User: The target is the bacterial chemotaxis protein CheW, from the Bacteroidota/Chlorobiota group, and the binder is a 63-residue minibinder.

Target sequence: MATQETSQNESKLNVEGGKFLTFFLGKEEYALEILKVQEIIGMMPITPVPNMPGYIRGVLNLRGKIIPVMELRIRFGLMPVEDTEETCIVVVQSGSYLMGVVVDKVSEVAEIDTKQIEEVPTLGGAMHNEYLSGIGKFENSVKLLLDVEKVLFDVPEAVLMDTAI

Starting binder: PDEELIERLRKMSPAELKKYFRENKPTKRKPKIDALNYIILAHKLLAAKGDSDFPLSFSDFYQ

Folding the sequences together gives this model.
């Protein structure tokens, strides 16, 4: 039986506590729900594809499946950086779609309690809530909770079409 | 992960899965990616059976 979202839908935040994979883009730590992660892979050859959005680095072949690869920094409007030995691809799943997202480095699996999760501030610039579902508060730090659905929201169908299988 | 192995794991009960992942936890140094993937797989298999009570974390590999 699949887990259902019940009365917790009364939260203003569209995210519950649980286990998250954390990773870094620069100095900021982000978190993805672990159930949305298929696997983490090291950098591998990525085949550029013409006429794709700038945030799509290309495609890779993961055990016979062609997976598009997104530069998460570019998707978020951050400055791109060169790959390092810590650079990884996190393969995320949303519905029937798979997408590889490039991150600076992966960090840990962290438990984030629902009471630690707060709304993203709605004031100010472009970063206020476009791709975040919330902020996980810790004693001396925060983790920026990603909403995979928002990250993939307006990605063209042509990019997503081949990942359905 | 080996597709045949994953299929066998999908057929196990939560108790059997917890035993499998506890007994097959790497005892040697593992690259960070491999340790995280191990934890992710275990959690997802248990969650598919309605069980989110799995105590392994990344720190359990490198204490």
């Amino acid at each position: 039986m699949a887990t259902q979202e019940t009365s917790q839908n009364e939260s203003k935040l569209n995210v519950e506590g649980g286990k998250f994979l954390t990773f870094f883009l620069g100095k900021e730590e982000y978190a993805l729900e672990i159930l949305k992660v298929q696997e983490i892979i090291g950098m591998m050859p990525i085949t550029p594809v013409p006429n794709m959005p700038g945030y799509i680095r290309g495609v890779l072949n993961l055990r016979g499946k062609i997976i598009p690869v997104m530069e998460l920094r570019i998707r978020f409007g951050l400055m791109p950086v060169e790959d390092t030995e810590e650079t990884c691809i996190v393969v995320v799943q949303s519905g029937s779609y798979l997408m590889g997202v490039v991150v600076d480095k992966v960090s840990e699996v962290a438990e984030i309690d629902t009471k630690q999760i707060e709304e993203v501030p709605t004031l100010g610039g472009a970063m206020h809530n476009e791709y975040l579902s919330g902020i996980g508060k810790f004693e001396n730090s925060v983790k920026l909770l990603l909403d995979v659905e928002k990250v993939l929201f307006d990605v063209p169908e042509a990019v997503l079409m081949d990942t359905a299988i | 992960p080996d597709e045949e192995l994953i299929e066998r794991l999908r057929k196990m009960s939560p108790a059997e899965l917890k035993k499998y992942f506890r007994e097959n936890k790497p005892t040697k140094r593992k690259p960070k990616i491999d340790a995280l993937n191990y934890i992710i797989l275990a959690h997802k298999l248990l969650a598919a059976k309605g069980d989110s009570d799995f105590p392994l974390s990344f720190s359990d590999f490198y204490q």

Where does the binder sit?

Model: Its third helix lies against a largely hydrophobic patch of CheW, including Leu21, Ile40, Val106 and Val109 on strands and Ile34 and Leu35 on a helix. All structures and outcomes here are computed predictions, unverified by experiment. Each variant is compared with its parent, the best design so far.

User: Do Glu7→Ala and Thr27→Ser together make this a weaker binder?

Model: No, it is predicted to be a stronger one, and becomes the parent. Neither position 7, in the first helix, nor position 27, in a loop, steadily touches CheW before or after. Binder Lys32 trades packing against target Val106 for a hydrogen bond to the target's Ser107 backbone, but neither mutation can be credited alone.

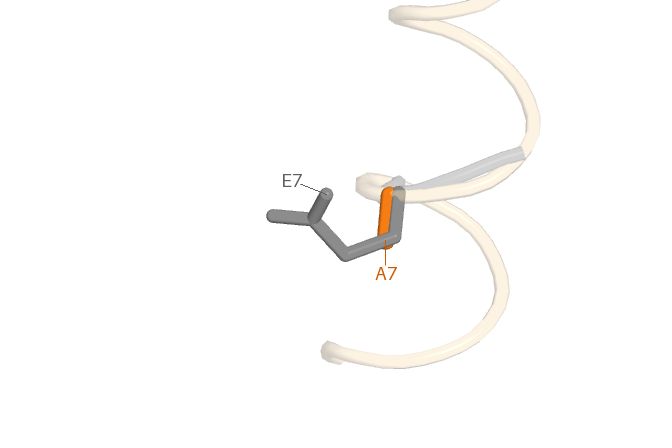
Glu7→Ala, with no target residue near enough to draw; close-ups show old side chains in gray, new ones in orange and target residues in blue. Throughout, dashed lines are the polar contacts of just the one model drawn; the text follows the consensus of the predictions, so the two can differ.

User: Assuming the Lys44→Leu variant were built, would it beat the parent?

Model: Probably not; they are predicted to be even, so the parent stays. On the third helix, lysine rests against target Leu35 and hydrogen-bonds to the target's Val37 backbone. Leucine loses that bond but touches both Leu35 and Gln38 of CheW, which, with new contacts elsewhere, may compensate.

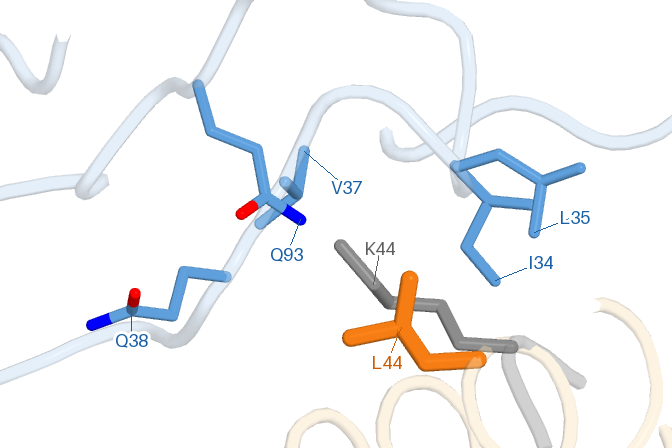
Lys44→Leu beside target Ile34, Leu35, Val37 and Gln38.

User: What consequence does Asn37→Ser have for binding?

Model: Predicted binding becomes weaker, so asparagine stays. At this third-helix position both residues hydrogen-bond to the backbone of target Ile40, but the shorter serine gives up packing against target Glu39 and Ile40. The bond alone seems insufficient.

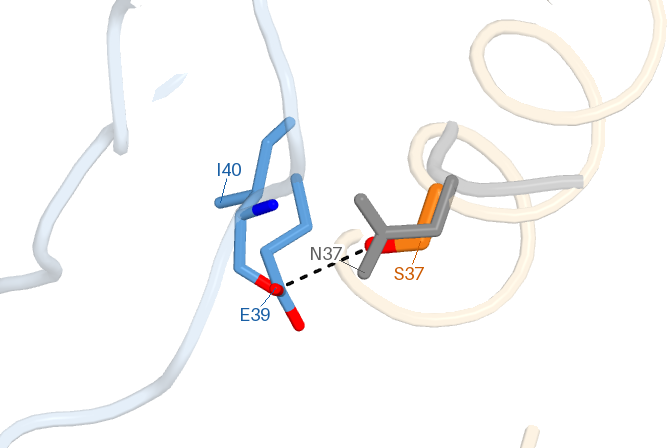
Asn37→Ser beside target Glu39 and Ile40.

User: Do Leu36→Gln and Ile40→Glu weaken the binder?

Model: Yes, predicted binding is far weaker, and both are discarded. In the parent's third helix, Leu36 contacts target Ile40, Val106 and Glu108, while binder Ile40 meets target Ile34, Val37 and Ile40. The variant cannot be placed reliably. Burying polar or charged groups against this greasy surface is probably costly, though the two effects cannot be separated.

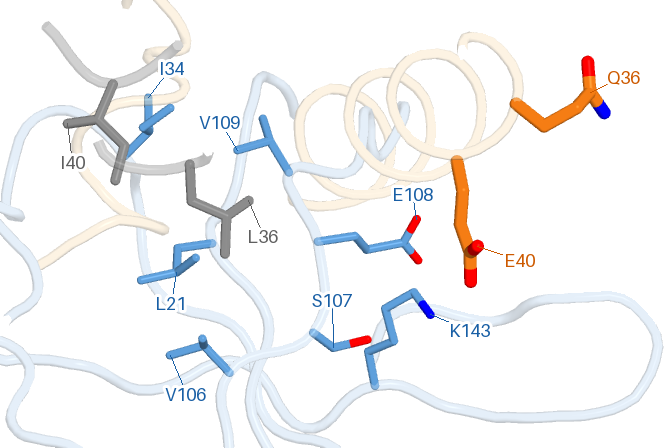
Leu36→Gln and Ile40→Glu overlaid on the parent's pose, near target Leu21, Ile34, Val106 and Glu108.

User: If built, would Phe58→Thr outdo the parent?

Model: Probably not; modelled binding is about equal, and phenylalanine stays. This loop residue only grazes target Ser107, whereas threonine touches target Glu108 and hydrogen-bonds to the target's Val109 backbone. Added contacts need not bring a net gain.

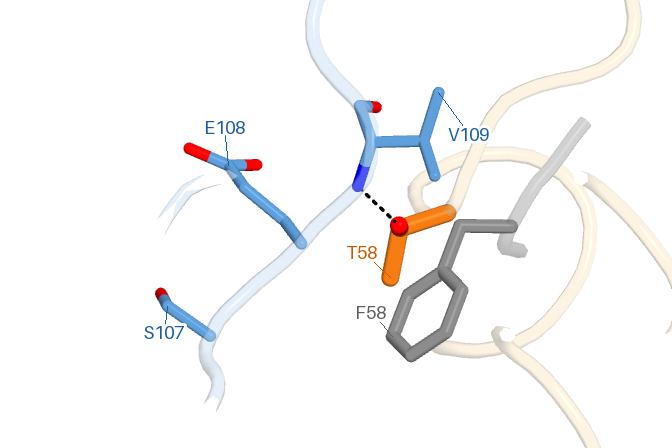
Phe58→Thr beside target Ser107, Glu108 and Val109.

User: What does Ile6→Val do to binding?

Model: Essentially nothing, by prediction, so the parent stands. Neither side chain makes lasting contact with CheW from this spot in the first helix.

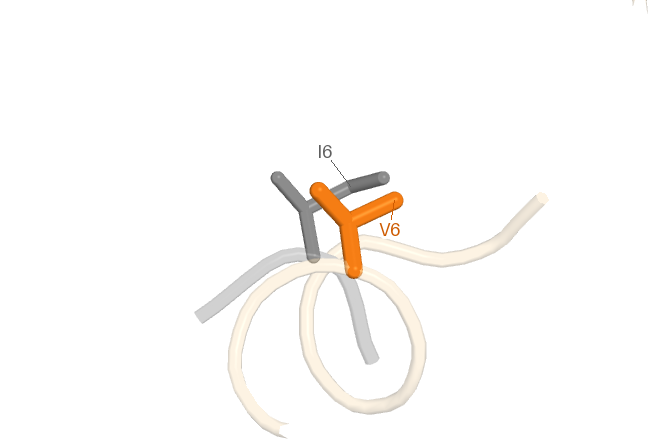
Ile6→Val, with no target residue close enough to show.

User: Do Ile33→Thr and Ile39→Lys make a weaker binder?

Model: Yes, a far weaker one is predicted, and neither is kept. In the parent's third helix, Ile33 lies against target Ile40, and binder Ile39 against target Val109. The variant has no dependable bound arrangement. Lost hydrophobic packing is a plausible cause, but either mutation, or both, could be responsible.

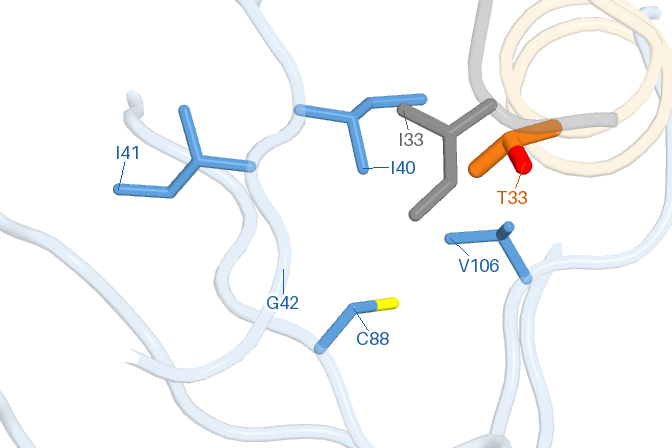
Ile33→Thr overlaid on the parent's pose, near target Ile40, Cys88 and Val106.

User: Would an Ala35→Leu variant beat the parent?

Model: Most likely, yes; it is predicted to bind better and becomes the parent. Although on the third helix, neither residue steadily touches CheW. Elsewhere, binder Ile40 reaches target Val109, while target Lys19 gains packing from binder Leu56 and a hydrogen bond from the binder's Ser52 backbone. Leucine may act indirectly, by settling the helix and the following loop.

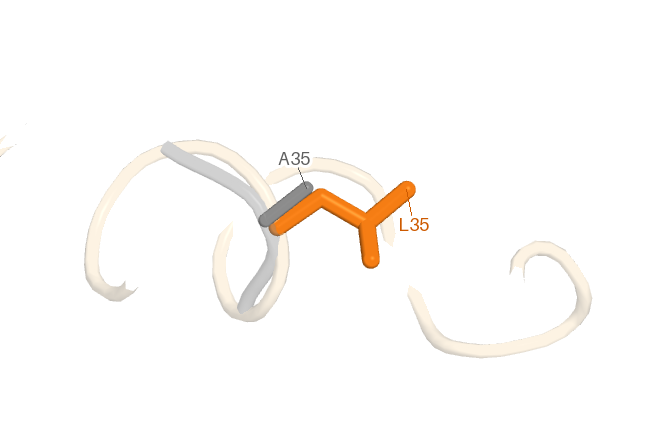
Ala35→Leu, with no target residue within drawing range.

User: What consequence does Lys30→Arg have?

Model: None of note for predicted binding, so lysine stays. Both are positively charged, and neither holds a contact with CheW from this loop. Binder Lys32 loses its hydrogen bond to target Ser107, apparently at little cost.

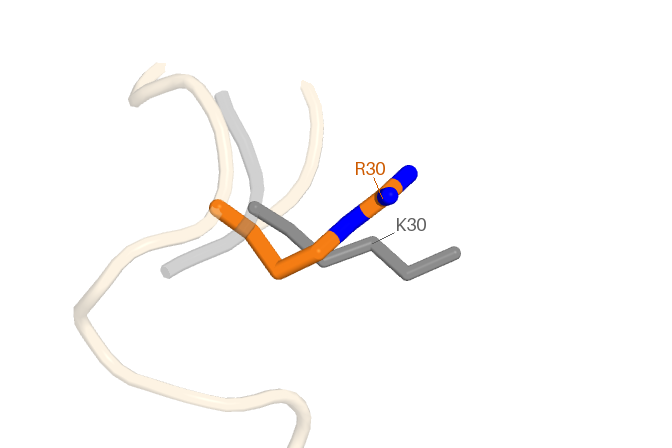
Lys30→Arg, with no target residue near enough to draw.

User: Does Leu56→Lys weaken the binder?

Model: No, expected binding is about unchanged, and the parent stays. This loop leucine touches target Lys19, Val109 and Glu111, while lysine keeps only Glu111. Their opposite charges might offset the lost packing, or that packing may matter little.

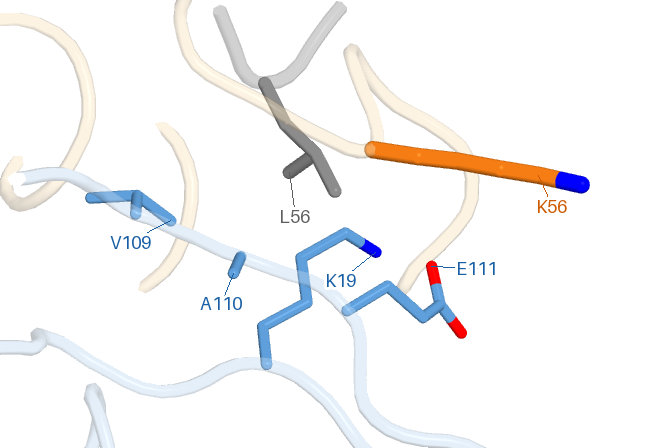
Leu56→Lys beside target Lys19, Val109 and Glu111.

User: Assuming Leu56→Phe were built, would it bind better than the parent?

Model: Probably not; they are modelled as even, so leucine remains. Phenylalanine holds none of leucine's contacts with target Lys19, Val109 and Glu111. Contacts also shift along the third helix, but both substitutions suggest that position 56 contributes little directly.

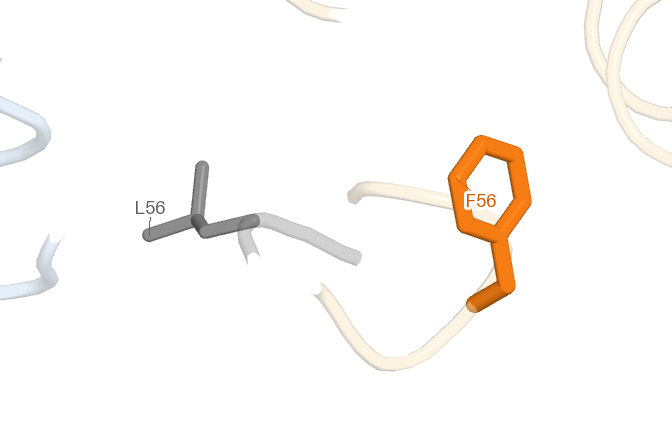
Leu56→Phe with the parent overlaid on the new pose and no target residue close enough to show.

User: How does Phe58→Leu affect binding?

Model: Predicted binding becomes stronger, making this the parent. Phenylalanine has no steady contact at this stage, whereas leucine rests against target Glu108, although binder Leu56 loses some packing. Threonine also reaches Glu108, in an earlier parent, without benefit, so leucine's shape or hydrophobicity may matter more than the contact itself.

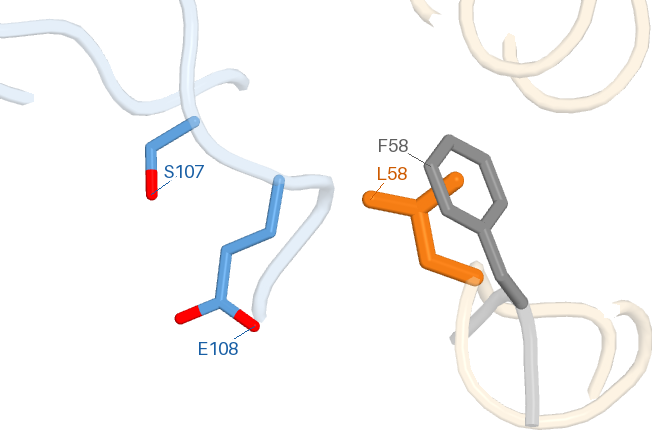
Phe58→Leu beside target Ser107 and Glu108.

User: Does Ser27→Thr make this a weaker binder?

Model: Yes, weaker by prediction, so serine stays. Neither loop residue steadily touches CheW. Binder Ile40 loses contact with target Leu21, but the contacts do not explain how. This reversal suggests that serine contributes to the earlier gain alongside Glu7→Ala.

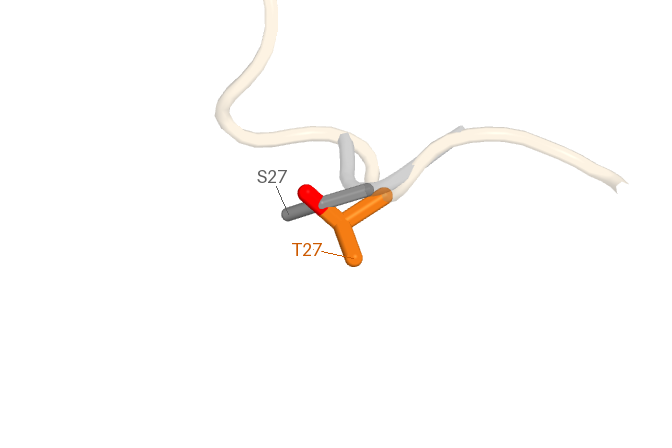
Ser27→Thr, with no target residue within drawing range.

User: If Lys44→Ala were built, would it beat the parent?

Model: Probably not; it is predicted to fall far short, and lysine stays. Alanine only brushes target Leu35 and loses the hydrogen bond to target Val37. The bond between binder Ser52 and target Lys19 also goes. Since leucine is tolerated here in an earlier parent, reaching far enough to pack seems more important than charge.

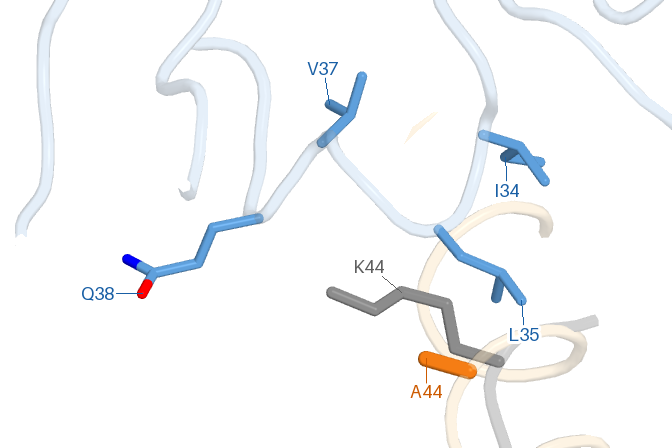
Lys44→Ala beside target Ile34, Leu35, Val37 and Gln38.

User: What consequence does Lys32→Gln have for binding?

Model: Modelled binding becomes weaker, so the mutation is dropped. From the third helix, lysine hydrogen-bonds to the backbones of target Val106 and Ser107 and lies against the latter. Glutamine keeps only the Ser107 bond, though binder Ile33 gains contact with target Cys88. Lysine's reach and positive charge probably suit these backbone carbonyls better.

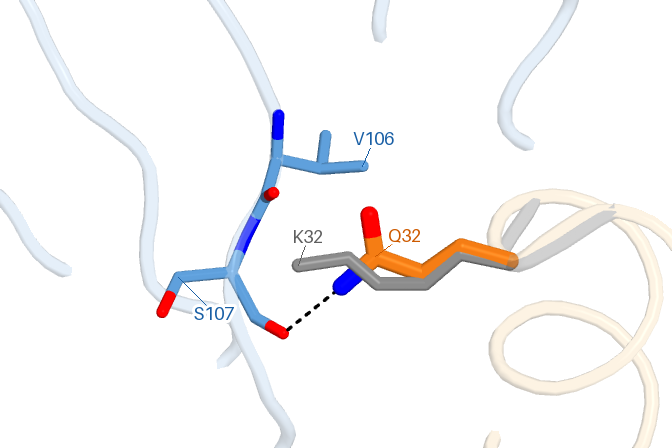
Lys32→Gln beside target Val106 and Ser107.

User: Do Pro1→Trp and Asn37→Leu weaken the binder?

Model: Yes, predicted binding is far weaker, and neither is kept. The terminal proline skims target Glu39 and Arg63, while tryptophan makes no lasting contact. Leucine touches target Glu39 and Ile40 but cannot form asparagine's hydrogen bond, and binder Leu36 and Ile40 both lose packing. The missing bond is a plausible cause, though tryptophan may contribute.

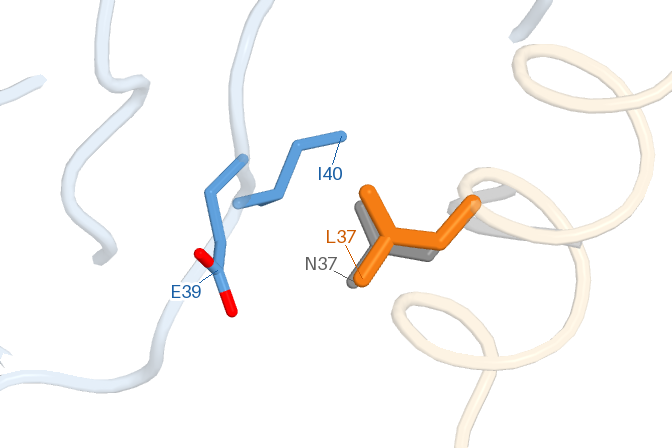
Asn37→Leu beside target Glu39 and Ile40.

User: Would an Ile33→Ala variant outdo the parent?

Model: Probably not; they are expected to be even, so isoleucine stays. Alanine still touches target Ile40, suggesting that bulk is unnecessary here. That casts suspicion on Ile39→Lys in the earlier pair, although polar threonine at position 33 could behave differently from alanine.

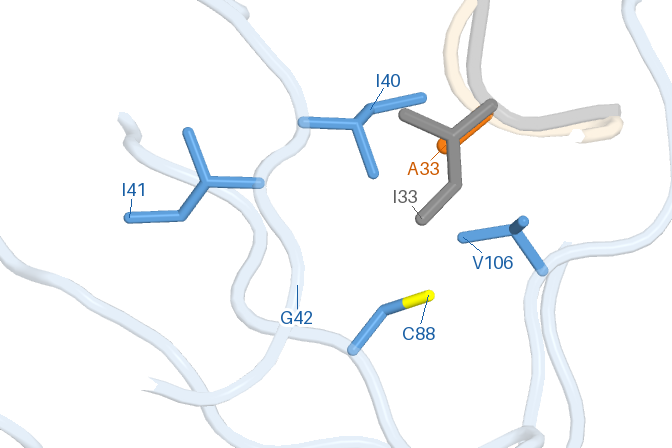
Ile33→Ala beside target Ile40, Cys88 and Val106.

User: Which design is best overall?

Model: The one carrying Glu7→Ala, Thr27→Ser, Ala35→Leu and Phe58→Leu. It is predicted to bind far better than the starting binder, with a confidently modelled interface.

Final binder: PDEELIARLRKMSPAELKKYFRENKPSKRKPKIDLLNYIILAHKLLAAKGDSDFPLSLSDFYQ

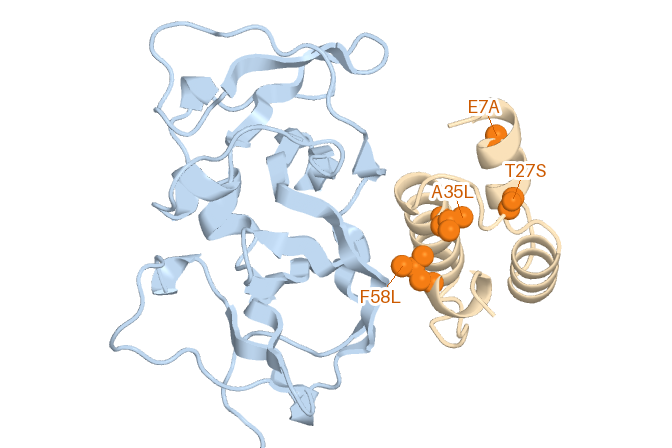
The final complex, with the target pale blue, the binder pale orange and side chains that differ from the start as orange spheres.

User: What does this target want from a binder?

Model: The predictions favor a helix with a hydrophobic face, where binder Leu36, Ile39 and Ile40 cover the target's Leu21, Ile34, Ile40, Val106 and Val109. Beside that face, they favor binder Lys32 and Asn37, which both pack and hydrogen-bond to CheW's backbone, and a side chain at position 44 long enough to pack against target Leu35, such as lysine or leucine. They also favor binder Leu58 at the edge, and binder Ser27 and Leu35, which seem to act indirectly. Positions 6, 30 and 56 tolerate the substitutions tried, and 33 accepts alanine.

The predictions argue against polar or charged residues on the hydrophobic face and against leucine at 37, though that evidence comes from paired mutations. They also disfavor glutamine at 32, serine at 37 and especially alanine at 44.